# Antibody recognition of a Lokivirus putative head-tail joining protein

Target, the putative head-tail joining protein of Lokivirus: MGQFDRLRNTATRLITKYGEKVRYINVQDGEEVDGKEWERTEPTKTEHIVPVVFLPNKSSIEQLFQMMQNGNVQTGNEVAYVPTLNFTPSLKDIIIRSDGVERRIKAISPIRPNGDAVVVYKMDIQE

Starting antibody Fv, numbered sequentially along each chain: VH: QVQLQQPGAELVKPGASVKLSCKASGYTFTSDDIHWVKQRPGRGLEWIGRINPSSGNTAYNEKFKSKATLQVDKPSSTAYMQLSSLTSEDSAVYYCARYVITSKYSTLYWGQGTTLTVSS VL: QAVVTQESALTTSPGETVTLTCRSSTGAVTTHYSVNWVQEKPDHLFTGLIGGMGDRAPGVPARFSGSLIGDKAALTITGGQTEDEAIYFCALSYPGRFVFGGGTKLTVL

The predicted pose of the binder on its target:
Amino acid sequence: MGQFDRLRNTATRLITKYGEKVRYINVQDGEEVDGKEWERTEPTKTEHIVPVVFLPNKSSIEQLFQMMQNGNVQTGNEVAYVPTLNFTPSLKDIIIRSDGVERRIKAISPIRPNGDAVVVYKMDIQE
Amino acid sequence: QVQLQQPGAELVKPGASVKLSCKASGYTFTSDDIHWVKQRPGRGLEWIGRINPSSGNTAYNEKFKSKATLQVDKPSSTAYMQLSSLTSEDSAVYYCARYVITSKYSTLYWGQGTTLTVSS
Amino acid sequence: QAVVTQESALTTSPGETVTLTCRSSTGAVTTHYSVNWVQEKPDHLFTGLIGGMGDRAPGVPARFSGSLIGDKAALTITGGQTEDEAIYFCALSYPGRFVFGGGTKLTVL
């Protein structure tokens, strides 16, 4: 029950409190067919309702926490902070915000303070 | 248009096994999970489990783990549910349903159901 | 495990607005679930109506809308029609699984 469990719980709580609820479609790549590297099964899709904080570019995780603790969260369209989930995020995942417009994920940066457990995901997004 | 075809009825004896079929058409069979649902009169709907037709991966409601086995046959685009050790409590209508998830919507497309009667 | 609760029966009239609700025994519906609403008409005719965050499936009339109200999910039929007489199930979906409610019998008089 380390320091990172506490940080992860805090990040989740704050993102849940201040975040926007979105439809998150997790798309996992198909599995290789035995002996046929060129052939894969169809992707698996699951649907999740996930709180997400959307910020302008250049926001650090430390700035995010400060903004949430102070109640001054500036919203944006360039970066998404996503709590840890019970699946592994993929670049093929799709985020649909409250405006109904899908966002594609350009990059996923797991935030691992000591290289171990993920506390939160930073995702670079595009329309 | 019905995308999932199920036999209308099956009559079986207690203690036997039965294999219920769900034939898909009009879409790519491997693209969406197939879910199985039990309906008894006045008791609503019970989720039994699901299968990914591409990988064969399954998940089951704990209540049905020892009762139901889900399978697919890709060449025939058919999903199967085998029910074992049948009792009168297994008499019900059984549905298969295709769970479609897109960026615009998600929904279930249902088969017409198979009425299973377990009678001596 | 979660128990999903719905009104057992509701009565409405043509042209009126009616709201069906759906809640989970384990807490707020909004925290971990997407919500699917399914209509059952006579002879086991099941139609998926609403999914995700209240998004209508293709071909579903605009009078059907889904929402999250407080800790519950809601299906609202605005200007109900006689053909809307049916049983309505909510299904709470979490990754790869469903939990169904007991269904609401809607009568349109």

All structures and effects of edits described here were predicted by computation rather than measured.

## Mutant 1

In this binder, threonine in place of heavy Ser103 and asparagine in place of light Gly96 were predicted to boost binding. Threonine, in CDR-H3, kept serine's hydrogen bonds to target Arg23 and Glu102 and added packing against target Ile94, plausibly through its extra methyl group. Asparagine, like glycine, only grazed target Thr46. Neither edit was tested alone, and the pair became the parent, the design on which further edits were made.

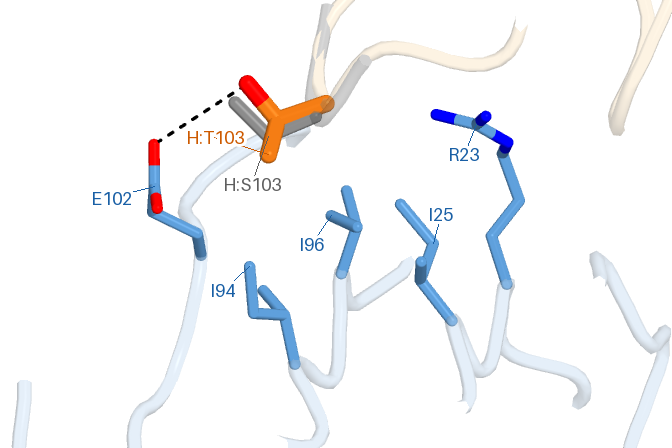
Threonine in place of heavy Ser103 near target Arg23, Ile94, Ile96 and Glu102, with the old side chain gray, the new orange and target residues blue. Only one of the repeated predictions is pictured each time, with dashes for its possible hydrogen bonds; the discussion ignores those that don't recur across predictions.

## Mutant 2

With arginine in place of heavy Ser54 and tyrosine in place of light Gly52, the complex was predicted to be far less stable. The serine had packed against target Thr41 and Glu42, while the glycine lay near target Arg23, Glu47 and Ile49. No reliable pose emerged, perhaps because both sites were crowded.

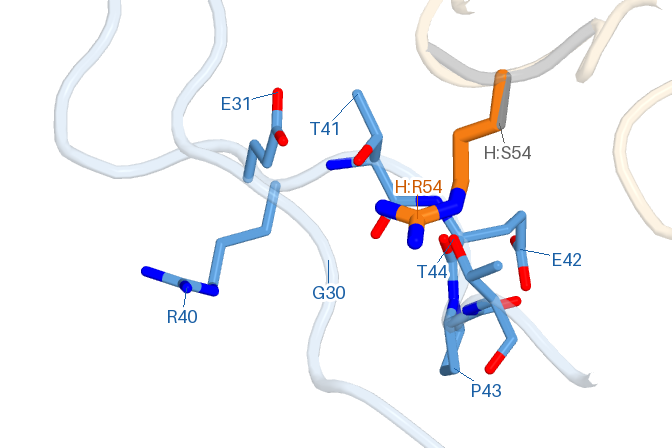
Arginine in place of heavy Ser54, overlaid on the parent's pose near target Glu31, Thr41 and Glu42.

## Mutant 3

Given only tyrosine in place of light Gly52, affinity was expected to decrease. The ring, in CDR-L2, packed against target Arg23, Glu47 and Ile49, but neighboring light Met53 lost its contact with target Lys21. Filling this space apparently disturbed the existing fit.

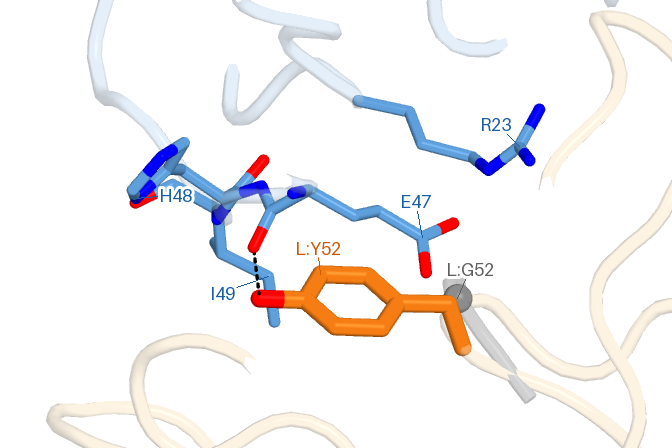
Tyrosine in place of light Gly52 near target Arg23, Glu47 and Ile49.

## Mutant 4

Binding with alanine in place of heavy Ser106 was predicted to worsen. The CDR-H3 serine had donated a hydrogen bond to target Glu47, which alanine could not do, and the backbone bond between light His32 and target Ile49 also disappeared. The carboxylate seemed to need a hydroxyl partner here.

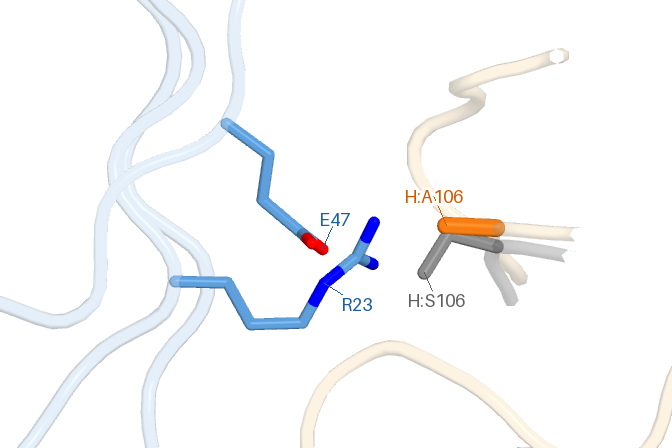
Alanine in place of heavy Ser106 near target Arg23 and Glu47.

## Mutant 5

Phenylalanine in place of heavy Tyr105 and glycine in place of heavy Ser106, compared with the parent, were predicted to reduce affinity greatly. No dependable pose was found. The tyrosine had only brushed target Arg23, so losing the serine's bond to target Glu47, perhaps with a loosening of the loop, was the likelier cause.

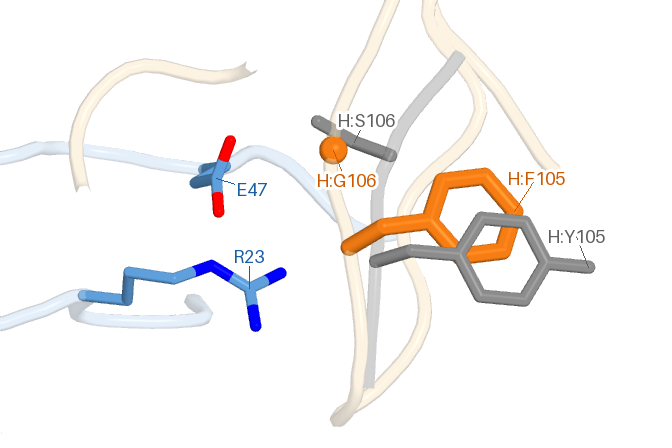
Phenylalanine in place of heavy Tyr105 and glycine in place of heavy Ser106 near target Arg23 and Glu47.

## Mutant 6

In this binder, arginine in place of heavy Ser54 alone was predicted to reduce binding. From CDR-H2, it kept the bond to the target's Glu42 backbone and gained a salt bridge to target Glu31 and a hydrogen bond to target Thr44. However, it no longer packed against Glu42, and light His32 lost its backbone bond to target Ile49. The new polar contacts apparently did not repay those losses.

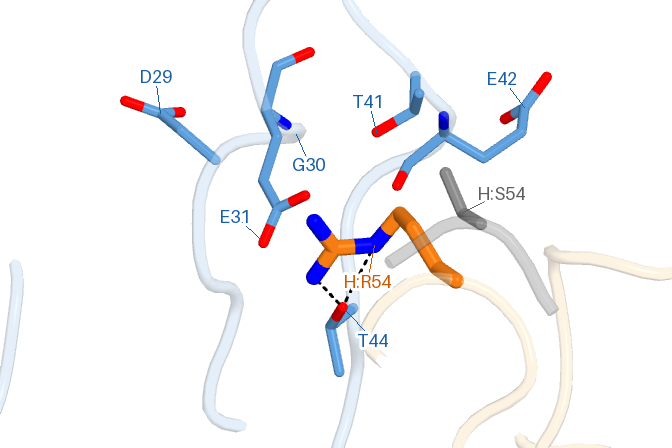
Arginine in place of heavy Ser54 near target Glu31, Thr41, Glu42 and Thr44.

## Mutant 7

With histidine in place of light Tyr94 and aspartate in place of light Asn96, the complex was predicted to be about as stable as before. Histidine, like tyrosine, only skimmed target Asn86, and aspartate lost a marginal contact with target Thr46. These CDR-L3 positions seemed to contribute little at this stage, and the parent was retained.

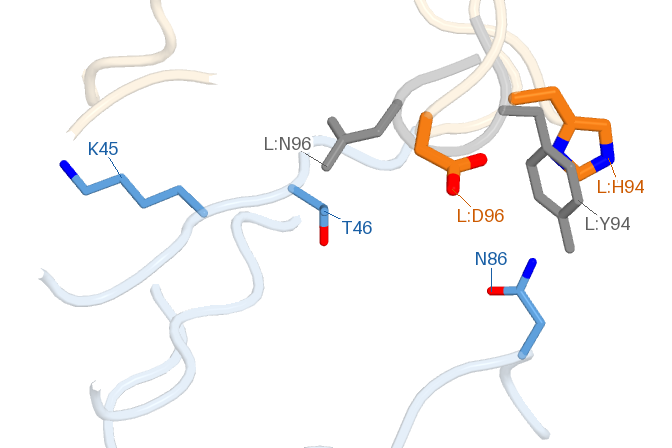
Histidine in place of light Tyr94 and aspartate in place of light Asn96 near target Thr46 and Asn86.

## Mutant 8

Given leucine in place of light Pro95, affinity was expected to increase. Proline had packed against target His48 and Asn86, whereas leucine met His48 and Phe87, an aromatic partner suited to its nonpolar side chain. Light Tyr94 now packed against His48 and Asn86, and the light His32 backbone bonded to His48, suggesting a closer fit overall. This mutant became the parent.

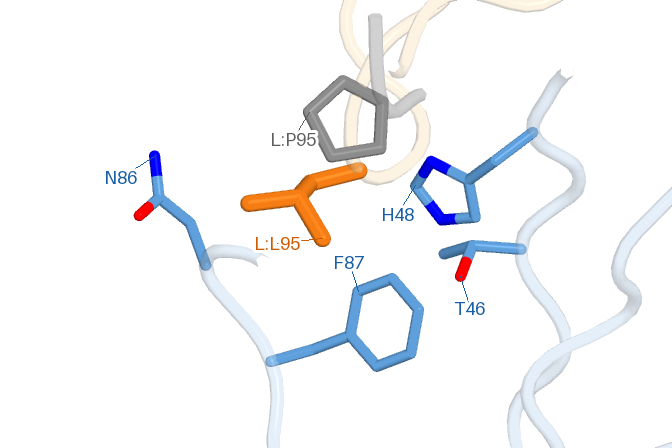
Leucine in place of light Pro95 near target His48, Asn86 and Phe87.

## Mutant 9

Binding with alanine in place of light Thr30, glycine in place of light His32 and proline in place of light Val35 was predicted to improve. Among these CDR-L1 edits, alanine gave up a hydrogen bond to target Lys21. Glycine kept the backbone bond to target His48 but lost contacts with target Ile49 and Leu85. Proline, like valine, hardly reached Ile49.

Elsewhere, light Leu68 gained packing against target Lys21 and heavy Thr103 regained its bond to target Glu102, while heavy Tyr99 lost its bond to target Glu47. The contacts did not clearly explain the gain. All three edits were carried into the new parent.

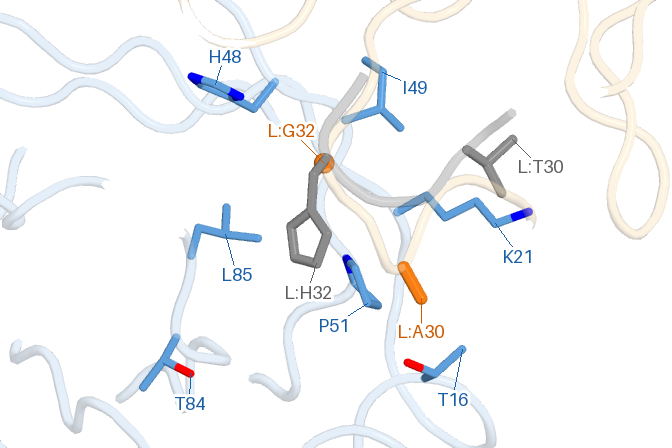
Alanine in place of light Thr30 and glycine in place of light His32 near target Lys21, His48, Ile49 and Leu85.

## Mutant 10

Valine in place of light Tyr33 and tyrosine in place of light Gly52, compared with the parent, were predicted to reduce affinity. Valine made a backbone bond to target Ile49, and the new tyrosine bonded to the target's Lys21 backbone. But light Met53 lost its packing against both, and light Asp55 lost its salt bridge to target Arg23. As in mutant 3, the ring appeared to displace its neighbors.

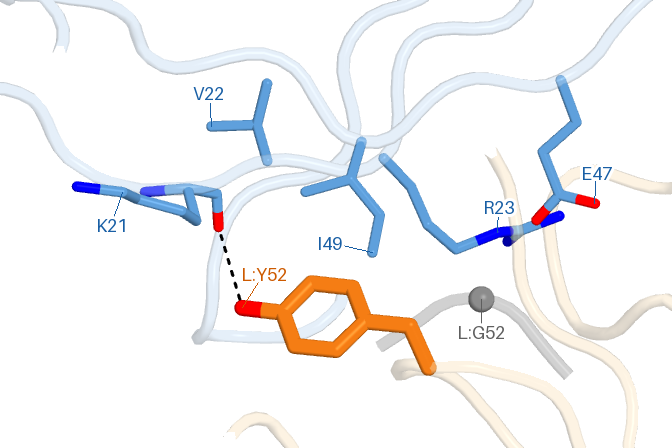
Tyrosine in place of light Gly52 near target Lys21, Arg23 and Ile49.

## Mutant 11

In this binder, phenylalanine in place of heavy Tyr105 and leucine in place of light Val29 were predicted to leave binding essentially unaltered. Phenylalanine stayed at the fringe of target Arg23, while leucine lost valine's packing against target Ile49. This tolerance hinted that the glycine had been the more damaging edit in mutant 5. Neither edit was kept.

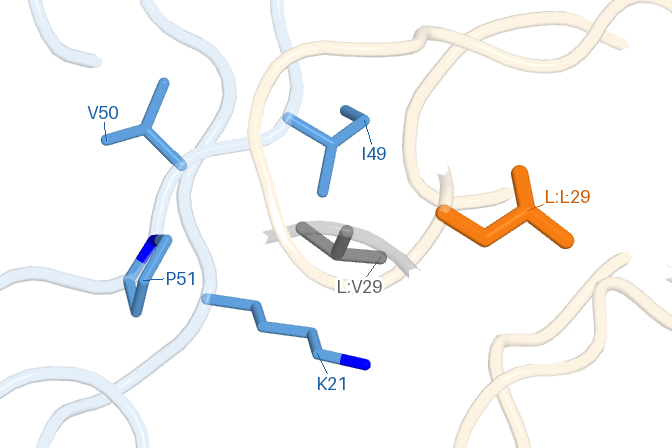
Leucine in place of light Val29 near target Lys21, Ile49 and Pro51.

## Mutant 12

With leucine in place of heavy Tyr99, aspartate in place of light Gly32 and proline in place of light Gly52, the complex was predicted to be less stable. Leucine lost a faint contact with target Glu47, and aspartate lost glycine's backbone bond to target His48. Proline packed against target Glu47 and Ile49, while light Ser34 bonded to the Glu47 backbone instead of its carboxylate. Any of these changes could have contributed.

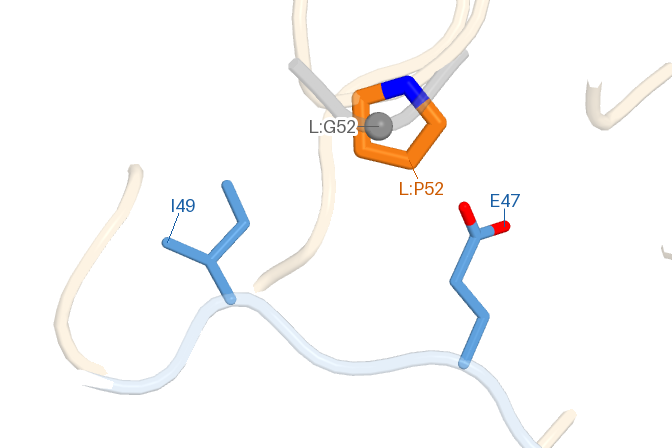
Proline in place of light Gly52 near target Glu47 and Ile49.

## Mutant 13

Given tyrosine in place of heavy Asn52 and serine in place of heavy Lys104, affinity was expected to stay about the same. Tyrosine traded asparagine's hydrogen bond to target Thr44 for backbone bonds and packing at target Glu42 and Pro43. Serine, like lysine, remained peripheral to target Arg23. The larger contact surface brought no evident benefit, and the parent stood.

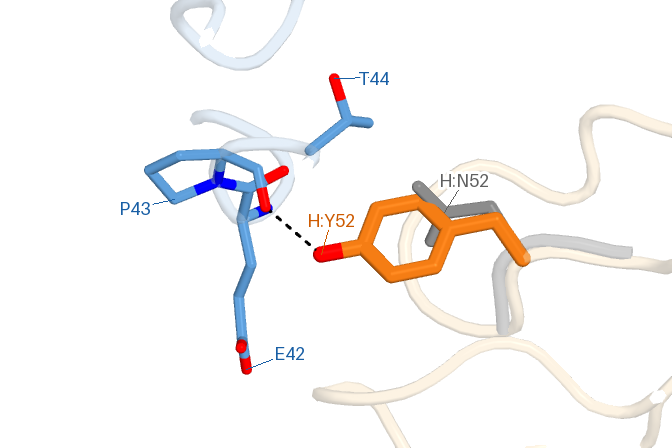
Tyrosine in place of heavy Asn52 near target Glu42, Pro43 and Thr44.

## Mutant 14

Binding with arginine in place of light Ser34 was predicted to worsen sharply. A salt bridge replaced the CDR-L1 serine's hydrogen bond to target Glu47, but the pose shifted. Light Gly32 lost its bond to target His48, and light Met53 left target Lys21 and Val22. Arginine had the complementary charge but was probably too long for the site.

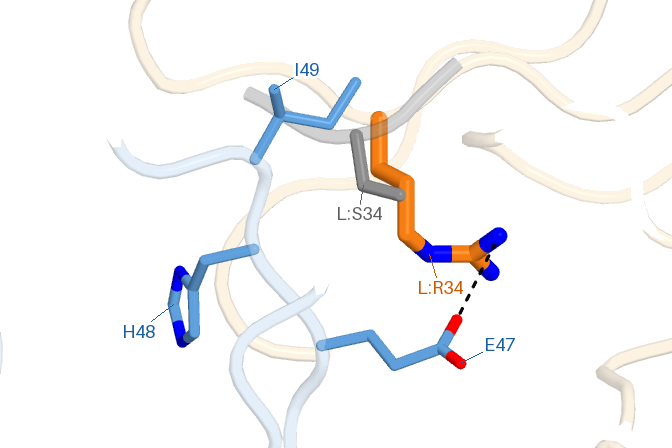
Arginine in place of light Ser34 near target Glu47, His48 and Ile49.

## Mutant 15

Glycine in place of heavy Ile101 and arginine in place of light Ser34, compared with the parent, were predicted to reduce affinity greatly. No credible pose remained. The CDR-H3 isoleucine had packed against target Ile25, Thr46 and Glu47, which glycine had no side chain to do. Its own cost was uncertain, since the arginine alone had fared so poorly.

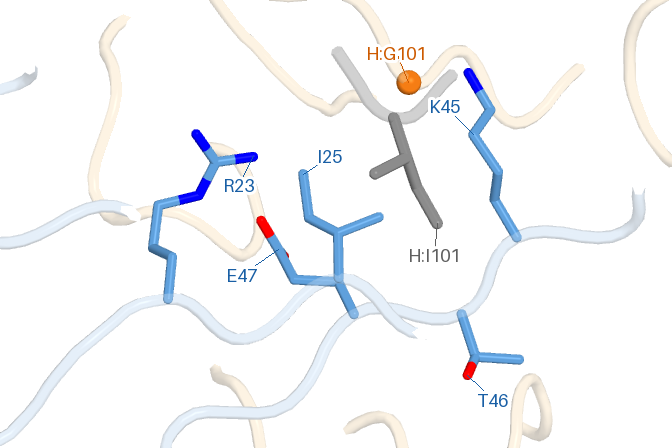
Glycine in place of heavy Ile101, overlaid on the parent's pose near target Ile25, Thr46 and Glu47.

## Mutant 16

In this binder, glutamate in place of heavy Ser54 and phenylalanine in place of light Gly52 were predicted to reduce binding substantially. Glutamate lost serine's packing and hydrogen bond at target Glu42, possibly through charge repulsion. Phenylalanine packed against target Val22, Arg23 and Ile49, while light Leu68 lost contact with target Lys21. A ring without a hydroxyl thus offered no apparent remedy at light position 52.

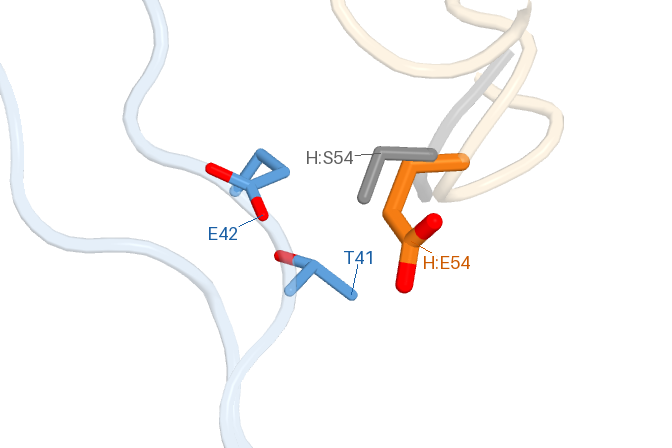
Glutamate in place of heavy Ser54 near target Thr41 and Glu42.

## Mutant 17

With tyrosine in place of light Gly52, threonine in place of light Met53 and leucine in place of light Tyr94, the complex was predicted to be far less stable. The new tyrosine bonded to the backbone of target Val22 and Arg23, but threonine kept only target Ile49 from methionine's broad contact surface. Leucine lost the packing against target His48 and Asn86 and the bond to the Asn86 backbone. Light Leu68 and Gly70 also released target Lys21. These losses plausibly outweighed the gains.

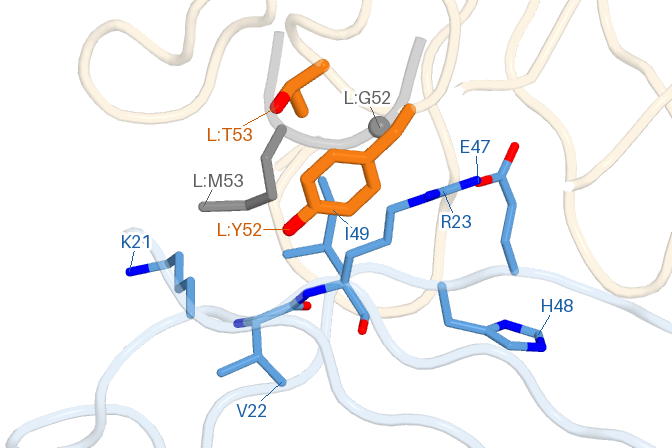
Tyrosine in place of light Gly52 and threonine in place of light Met53 near target Lys21, Val22, Arg23 and Ile49.

## What the predictions favored

The best design was mutant 9, which included the edits of mutants 1 and 8. Its interface was modelled with confidence, and it was predicted to bind far better than the start.

Final sequence: VH: QVQLQQPGAELVKPGASVKLSCKASGYTFTSDDIHWVKQRPGRGLEWIGRINPSSGNTAYNEKFKSKATLQVDKPSSTAYMQLSSLTSEDSAVYYCARYVITTKYSTLYWGQGTTLTVSS VL: QAVVTQESALTTSPGETVTLTCRSSTGAVATGYSPNWVQEKPDHLFTGLIGGMGDRAPGVPARFSGSLIGDKAALTITGGQTEDEAIYFCALSYLNRFVFGGGTKLTVL

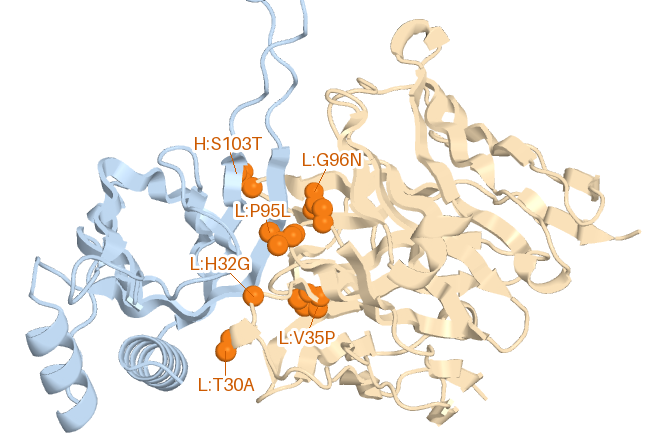
The final complex, with the target pale blue, the binder pale orange and side chains differing from the start as orange spheres.

The predictions favored small hydroxyl side chains at heavy Ser106 and light Ser34 for target Glu47, and at heavy Ser54 for the target's Glu42 backbone. They favored nonpolar packing by light Leu95 against target His48 and Phe87. Heavy Ile101 beside target Ile25, and light Met53 across target Lys21 to Arg23 and Ile49, also carried the modelled interface, although neither was edited alone.

Target Arg23 was held by the backbone of heavy Thr102 and Thr103 and by the negative charge of light Asp55. Thr103 also offered a hydroxyl to target Glu102 and packing to target Ile94. A trimmed CDR-L1, with Ala30, Gly32 and Pro35, was favored as a set.

The predictions argued against removing the hydroxyl of heavy Ser106, placing long charged residues at heavy position 54 or light position 34, and enlarging light Gly52. At these small residues, preserving the surrounding fit appeared to matter more than adding a salt bridge or an aromatic contact.